# Mutating a minibinder against N(6)-L-threonylcarbamoyladenine synthase

The target was bacterial N(6)-L-threonylcarbamoyladenine synthase.

Target sequence: MAAILCIETATTNCSVALSVNGSVVAFKEDNPDGSQKGYSHAEKLHGYIEEVLKSGDLSEDKLDAIAVSKGPGSYTGLRIGVSAAKGLCFALDIPLISIATLQSLSLQVKETNAYVVPLLDARRMEVYSAVFSSEAMPNDRQDKIRETKAEILTEDSFSDYLKKGKTVFIGDGVSKFKAICQHPNAVFVEDKLPSAKQMAELSEKKFKKSDFEDVAYFEPYYLKDFIAG

Starting binder: GEEEDFEELEEKLEELLEKYEESDKDPEEIMNEIIVEGYEIMEEFLKKRKKKDIVEAIKFMSEVLKVFLKELREFLEEIKKRRKKR

Folding the sequences together gives this model.
């Protein structure tokens, strides 16, 4: 049983959740549909953390870990969230858990027996994308079919999955693909941004496995501008 | 808890802001760069300072953030003033 504070700032949604035993017990977010820009996270994140911890009645209990959405996503948004998470880990001497942003986004899809393709807007003609399978593995998204990458969408994108069956696209990058994809197996879920709520079950699983980051050296996953270090 | 001495934090943030005093970059771009670098400075400041419980840690983080936002606000007002004079 773990109390884990989950922080999601990879997009324009400033989202905070408190997880207890893998379930959300309190949360706060400002922009689940995508209308605001980066540095509003700096002004809002601290207040949301205070509200969520207070709402979860954690004043007498101890946090066991901080979970942070690592990206890909907004350069500024990721820095704000990761630095806040690392700061709390240093101050409280508790471990840091990272969650792949597209993995948590994919969990918003409840469809079974489908491929799930989270798509985040990556400027210009690109998206951030990954491919998951929802078949046969309830609440376990370890069936990652294709790793996260930045890519330019074409009419042939994801055709290998679309040919095989129902394929659900989710995120703020969906409109780019919907405009060029007419395949009958495509299902489009627009106007969804990553949220800290879906990080609860993922972070509990990582906590039970002691799957922690090195707090001192952890950095956001800056996929598009990433230079291998 | 005891209050932290934020003079070192303020000095480092002022040094950061000086780099941008004469920048010709777009204001939004300047803001984003300052936010990223400022959070890196705050992260290093927090790294050396453990707290005994959640309440103290949140209070400490709030105080650090208030220092940063105050310095940033003052900087932006000064930049606006200088650009209007030109």
């Amino acid at each position: 049983m773990a109390a884990i504070l989950c922080i999601e700032t990879a997009t324009t949604n400033c989202s905070v959740a408190l997880s207890v035993n893998g379930s959300v017990v309190a949360f706060k977010e400002d922009n689940p549909d995508g209308s605001q820009k980066g540095y509003s996270h700096a002004e809002k994140l601290h207040g949301y953390i205070e509200e969520v911890l207070k709402s979860g009645d954690l004043s007498e209990d101890k946090l066991d870990a901080i979970a942070v959405s690592k990206g890909p996503g907004s350069y500024t948004g990721l820095r704000i969230g990761v630095s806040a998470a690392k700061g709390l880990c240093f101050a409280l001497d508790i471990p840091l858990i990272s969650i792949a942003t597209l993995q948590s986004l994919s969990l918003q899809v409840k469809e079974t027996n489908a491929y799930v393709v989270p798509l985040l807007d990556a400027r210009r003609m690109e998206v951030y994308s990954a491919v998951f399978s929802s078949e046969a593995m309830p609440n376990d998204r370890q069936d990652k079919i294709r790793e996260t990458k930045a890519e330019i969408l074409t009419e042939d994108s994801f055709s290998d999955y679309l040919k095989k069956g129902k394929t659900v696209f989710i995120g703020d990058g969906v409109s780019k693909f919907k405009a060029i994809c007419q395949h009958p197996n495509a299902v489009f879920v627009e106007d969804k941004l990553p949220s800290a709520k879906q990080m609860a079950e993922l972070s509990e699983k990582k906590f039970k496995k002691s799957d922690f980051e090195d707090v001192a050296y952890f950095e956001p996953y800056y996929l598009k501008d990433f230079i291998a270090g | 808890g005891e209050e932290e001495d934020f003079e070192e934090l303020e000095e480092k943030l002022e040094e950061l802001l000086e780099k941008y005093e004469e920048s010709d970059k777009d204001p939004e771009e300047i803001m984003n760069e300052i936010i990223v670098e400022g959070y890196e400075i705050m992260e290093e400041f927090l790294k050396k300072r453990k707290k005994k419980d959640i309440v103290e840690a949140i209070k400490f983080m709030s105080e650090v953030l208030k220092v940063f936002l105050k310095e940033l606000r003052e900087f932006l007002e000064e930049i606006k003033k200088r650009r209007k004079k030109r």

Nothing was measured at the bench; all structures and effects on binding here are a model's predictions.

## Step 1: K59A

Binder K59, on helix 3, had no steady target contact. Predicted engagement intensified with K59A, which became the current lead. Alanine made no steady contact either, so the benefit was probably indirect: binder I35 and Y39 gained contacts with target A42, though others were lost.

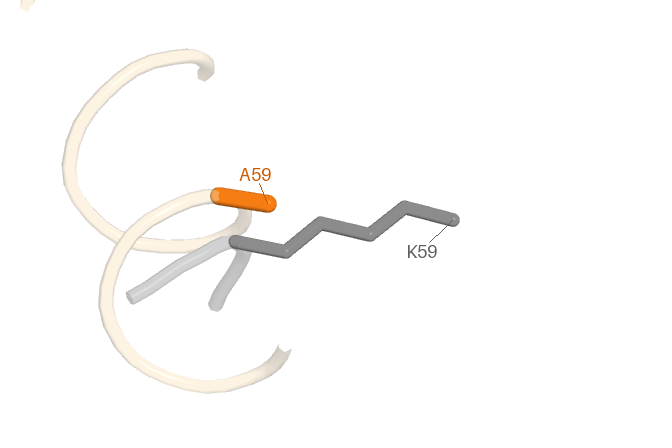
K59A, old side chain gray and new orange, with no target residue (blue in close-ups) near enough to draw. Throughout, dashed lines are the polar contacts of just the one model drawn; the text follows the consensus of the predictions, so the two can differ.

## Step 2: E43Y/I54V

Binder E43, on helix 2, hydrogen-bonded to target S83 and salt-bridged K86, while I54, on helix 3, touched target L53, L63 and L92. The prediction was a probable impairment. Y43 lay against target F90 instead, and V54 lost target L53. Extra bulk at 43 or thinner packing at 54 could have been responsible.

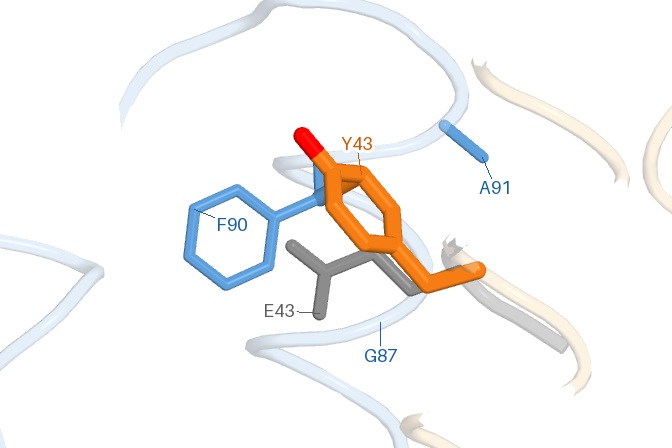
E43Y near target G87, F90 and A91, with the old binder overlaid on the new pose.

## Step 3: M31I/K51R

Binder M31, on helix 2, touched target G38 and Y39; loop residue K51 shared a backbone hydrogen bond with target A91. This variant was predicted to bind far less tightly than the current lead. It could not be placed reliably on the target, leaving no contacts to explain why.

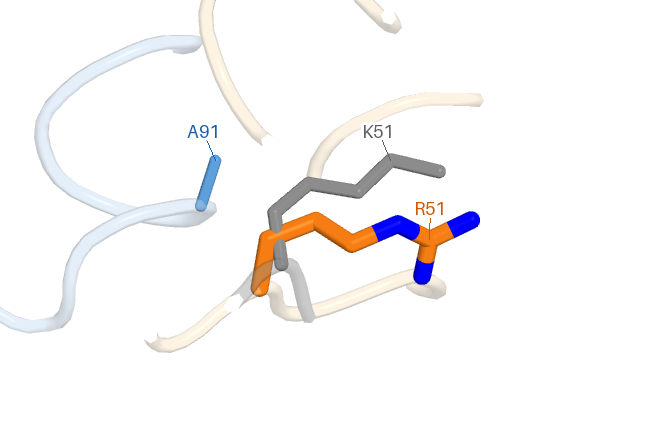
K51R beside target A91.

## Step 4: E43M/K52R

Binder E43 held target S83 and K86, whereas loop residue K52 had no steady partner. Versus the current lead, the variant was predicted to be the weaker binder. M43 touched only target G87, R52 grazed target A91, and binder Y39 lost its hydrogen bond to target A42. Methionine may have fitted poorly, but its effect was not isolated.

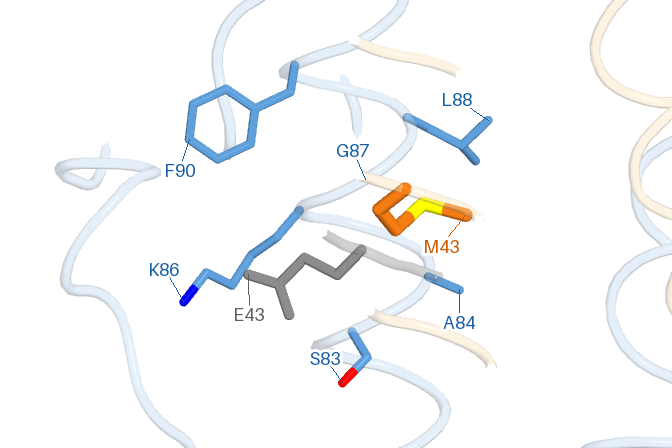
E43M among target S83, K86, G87 and F90.

## Step 5: Y39F/I58V

Binder Y39, on helix 2, touched target A42, I80, S83 and A84 and hydrogen-bonded to A42's backbone. Binder I58, on helix 3, met target I49, E50 and L88. Modelled engagement strengthened, and both mutations were kept. F39 retained most of the packing without the hydrogen bond, and V58 added target H46. Slightly smaller nonpolar groups may have seated the helices better.

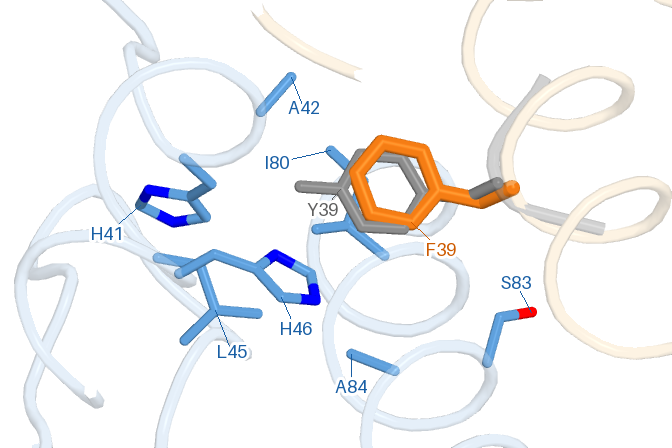
Y39F among target A42, H46, I80, S83 and A84.

## Step 6: E43P/K47G/A57L

Binder E43 contacted target S83, K86 and F90. K47, further along helix 2, also touched F90, and helix 3's A57 brushed target L88. The trio came out of the model as a probable impairment to binding. P43 packed without polar bonds, G47 scarcely reached F90, and L57 added little. Proline and glycine both tend to destabilize helices, a plausible cause.

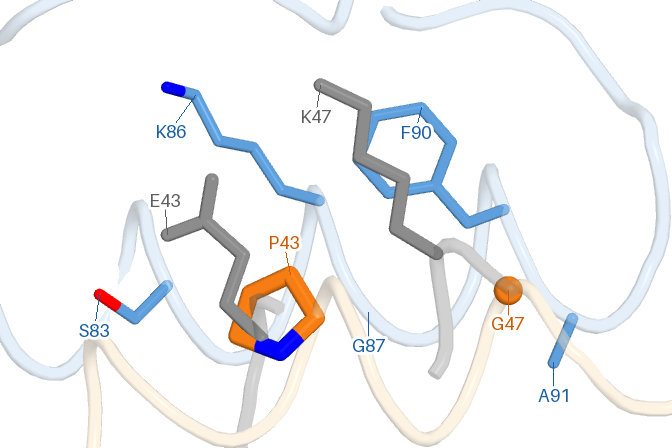
E43P/K47G opposite target S83, K86, G87, F90 and A91.

## Step 7: L65D

Binder L65, on helix 3, rested against target H46. The mutant was expected to engage far less tightly than the current lead. D65 hydrogen-bonded to H46, but the pose shifted. That bond probably could not repay the cost of stripping water from a carboxylate.

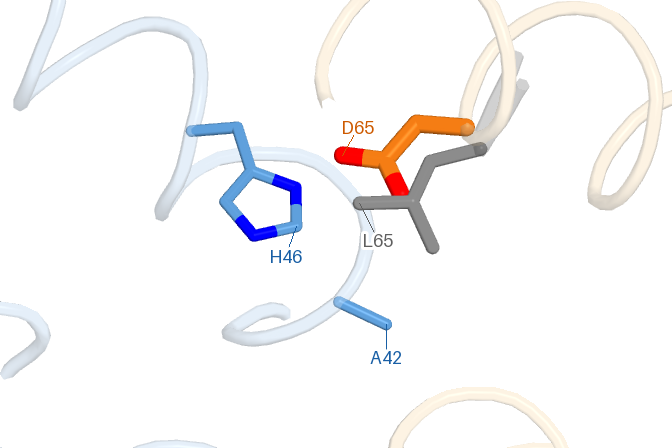
L65D beside target A42 and H46.

## Step 8: D26S/S62K

Binder loop residue D26 had no steady contact, and S62, on helix 3, grazed target H46 and E50. This variant was computed to be a much weaker binder than the current lead. K62 salt-bridged E50, yet binder I35, L46 and V58 each lost packing. The contacts did not reveal which mutation was responsible.

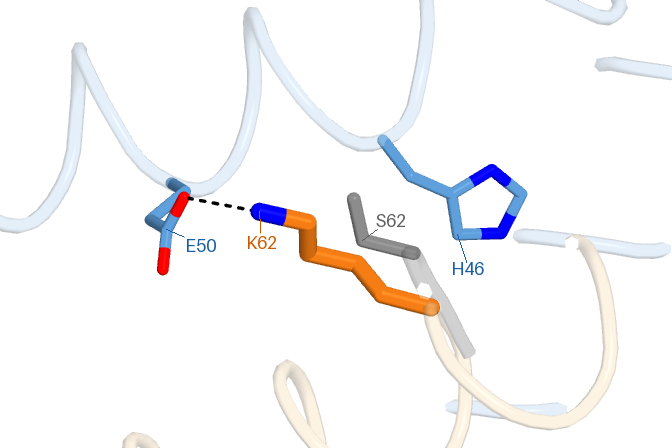
S62K beside target H46 and E50.

## Step 9: E43A/V55Y

Binder E43 still bonded to target S83 and K86, while V55, on helix 3, lacked a steady partner. Predicted engagement intensified, and the pair joined the current lead. A43 simply touched K86, so the polar bonds were apparently dispensable. Y55 lay against target L53 and D61 and hydrogen-bonded to L58's backbone, plausibly supplying a new anchor.

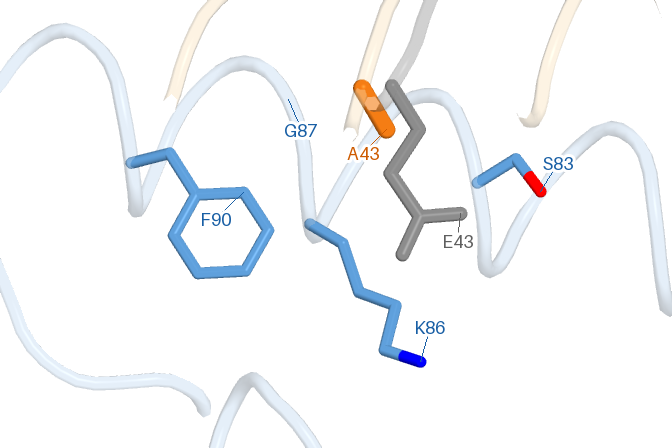
E43A facing target S83, K86, G87 and F90.

## Step 10: E21R/M42Q/S62K

Binder E21, on helix 1, made no steady contact; M42, on helix 2, skimmed target H46, and S62 skimmed target H46 and E50. The model indicated a probable improvement, and all three were carried forward. R21 and Q42 had no steady partners, while K62 salt-bridged E50 and packed against target H46 and G47. S62K had also featured in step 8, so its companions or the changed background probably mattered.

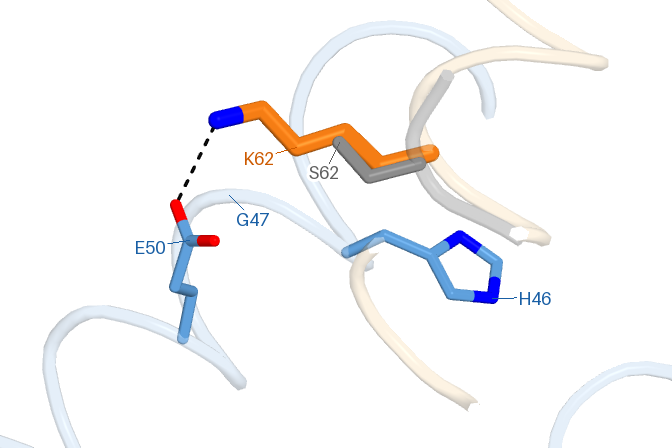
S62K with target H46, G47 and E50.

## Step 11: R73Q

Binder R73, on helix 3, touched and hydrogen-bonded to target Y39. The mutant was predicted to bind about as tightly as the current lead and was not kept. Q73 preserved only the packing, suggesting that the hydrogen bond contributed little.

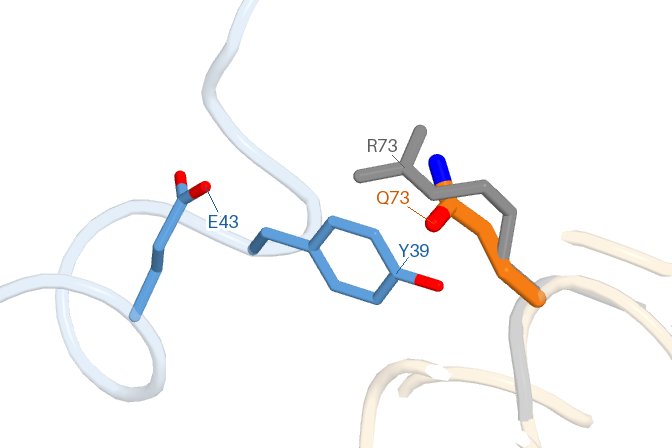
R73Q near target Y39 and E43.

## Step 12: R49N/I54P

Binder loop residue R49 brushed target A91, and I54 nestled among target L53, L63, L88 and L92. Versus the current lead, this variant was predicted to be the weaker binder. N49 had no steady contact, and P54 traded target L53 and L88 for L58, D61 and K62. Proline may have filled the leucine cluster less well.

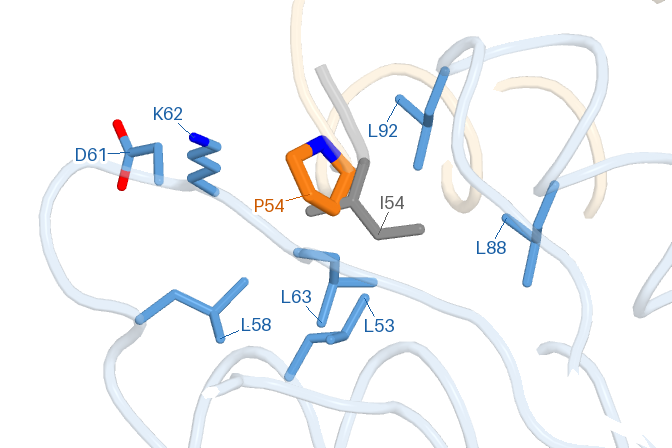
I54P among target L53, L58, D61, K62, L63, L88 and L92.

## Step 13: E40M

Binder E40, on helix 2, formed a salt bridge with target R79. Computed engagement waned sharply. The pose shifted, with M40 against target F90, suggesting that the charge pair had helped hold the helix in register.

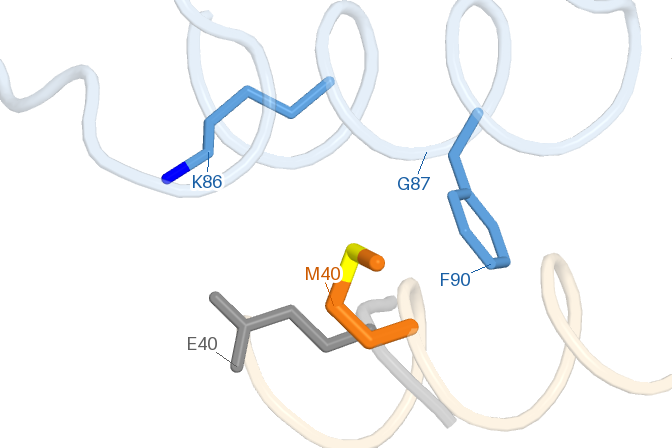
E40M near target K86, G87 and F90, with the old binder overlaid on the new pose.

## Step 14: N32S/V36E

On binder helix 2, N32 touched target T76, and V36 touched T76 and R79. The forecast was a large impairment. S32 reached both target residues and E36 salt-bridged R79, but binder E40 lost its own bridge. The new carboxylate may have competed for the arginine.

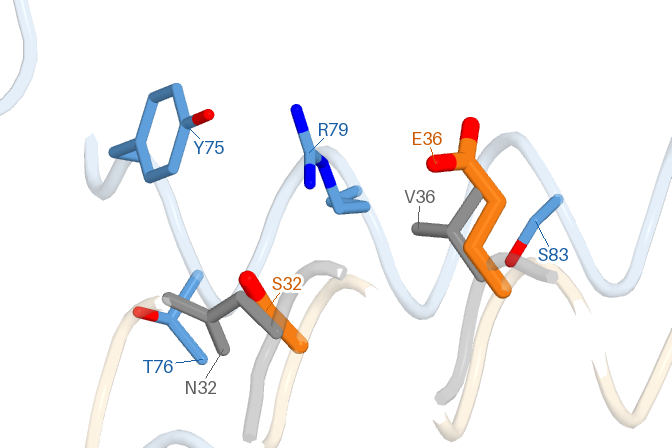
N32S/V36E near target Y75, T76, R79 and S83, with the old binder overlaid on the new pose.

## Step 15: K50I/A57Y/L69G

Binder loop residue K50 hydrogen-bonded to target F90's backbone. On helix 3, A57 touched target L92, and L69 met target Y39, A42 and E43. The variant was modelled as binding far less tightly than the current lead. Y57 reached target G87, L88 and A91, but I50 and G69 made only glancing contact, and the loop's bonds to the target backbone vanished. Crowding and lost packing may both have contributed.

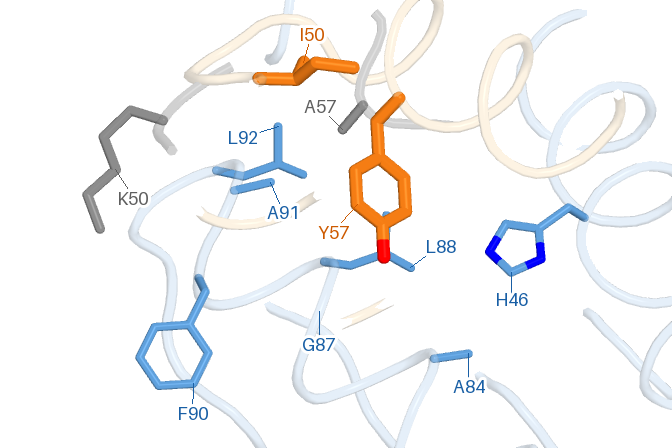
K50I/A57Y near target G87, L88, F90, A91 and L92.

## Step 16: N32D/M61N

Binder N32 touched target T76, and M61, on helix 3, spanned target H46, A84 and L88. The variant was expected to be about as good a binder as the current lead, which stayed. D32 retained T76, while N61 contacted only H46, through packing and a hydrogen bond that perhaps offset its shorter reach.

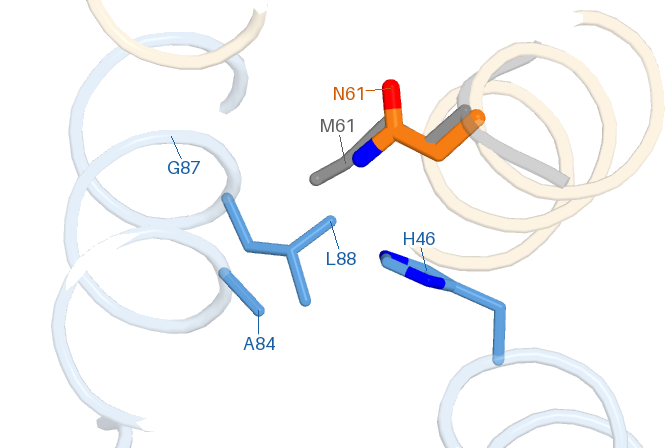
M61N with target H46, A84, G87 and L88.

## Step 17: N32D

Binder N32, against target T76, was now mutated alone. Predicted engagement persisted essentially unchanged, and the mutation was dropped. D32 only grazed target G38 and T76, suggesting a tolerant edge position.

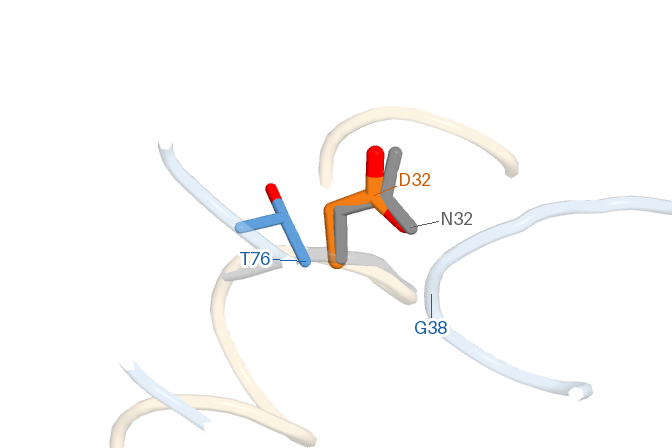
N32D near target G38 and T76.

## Step 18: V36I/M61N

Binder V36 sat against target T76 and R79, and M61 against target H46, A84 and L88. The prediction was a severe impairment. I36 added target Y75, and N61 again bonded to H46. Since M61N had been tolerated in step 16, the larger residue at 36, or the combination, was the likelier cause, though the contacts did not show how.

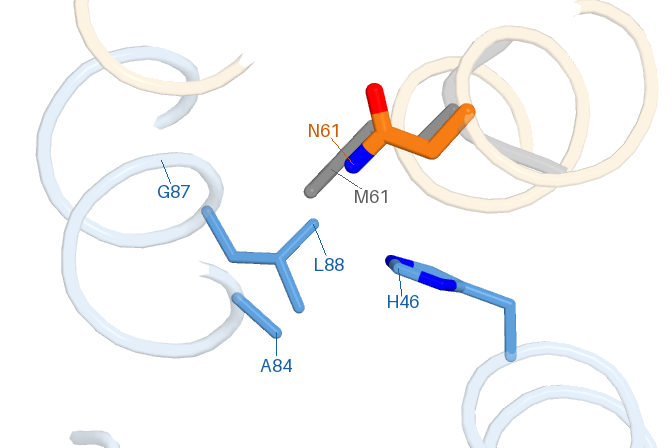
M61N beside target H46, A84, G87 and L88.

## The final design and what the target wants

The best design came from step 10 and was predicted to bind far better than the start. It carried E21R/Y39F/M42Q/E43A/V55Y/I58V/K59A/S62K.

Final binder: GEEEDFEELEEKLEELLEKYRESDKDPEEIMNEIIVEGFEIQAEFLKKRKKKDIYEAVAFMKEVLKVFLKELREFLEEIKKRRKKR

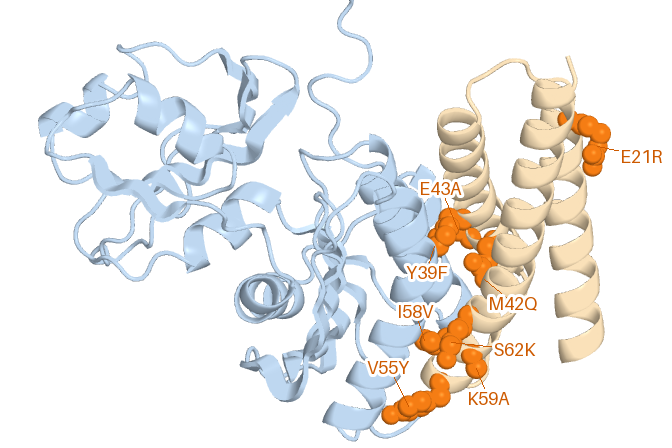
The final complex, target pale blue and binder pale orange, with mutated side chains as orange spheres.

On binder helix 2, the predictions favored a compact valine at 36, glutamate at 40 for target R79, phenylalanine at 39 against target A42 and I80, and alanine at 43. In the loop, they favored keeping the bonds from binder K50 and K51 to the backbone of target F90 and A91.

On helix 3, they favored isoleucine at 54 and tyrosine at 55 against the target's leucines, nonpolar V58 and L65 around target H46, and leucine at 69. Lysine at 62 paired with target E50, but accompanied a gain in only one setting.

Many of these preferences rested on grouped mutations. The clearest predicted warnings were against replacing binder E40 with a nonpolar residue or L65 with an acid. Variants with new helical prolines or glycines, large replacements at 43 or 57, or substitutions at 36 also fared worse, even when they gained contacts.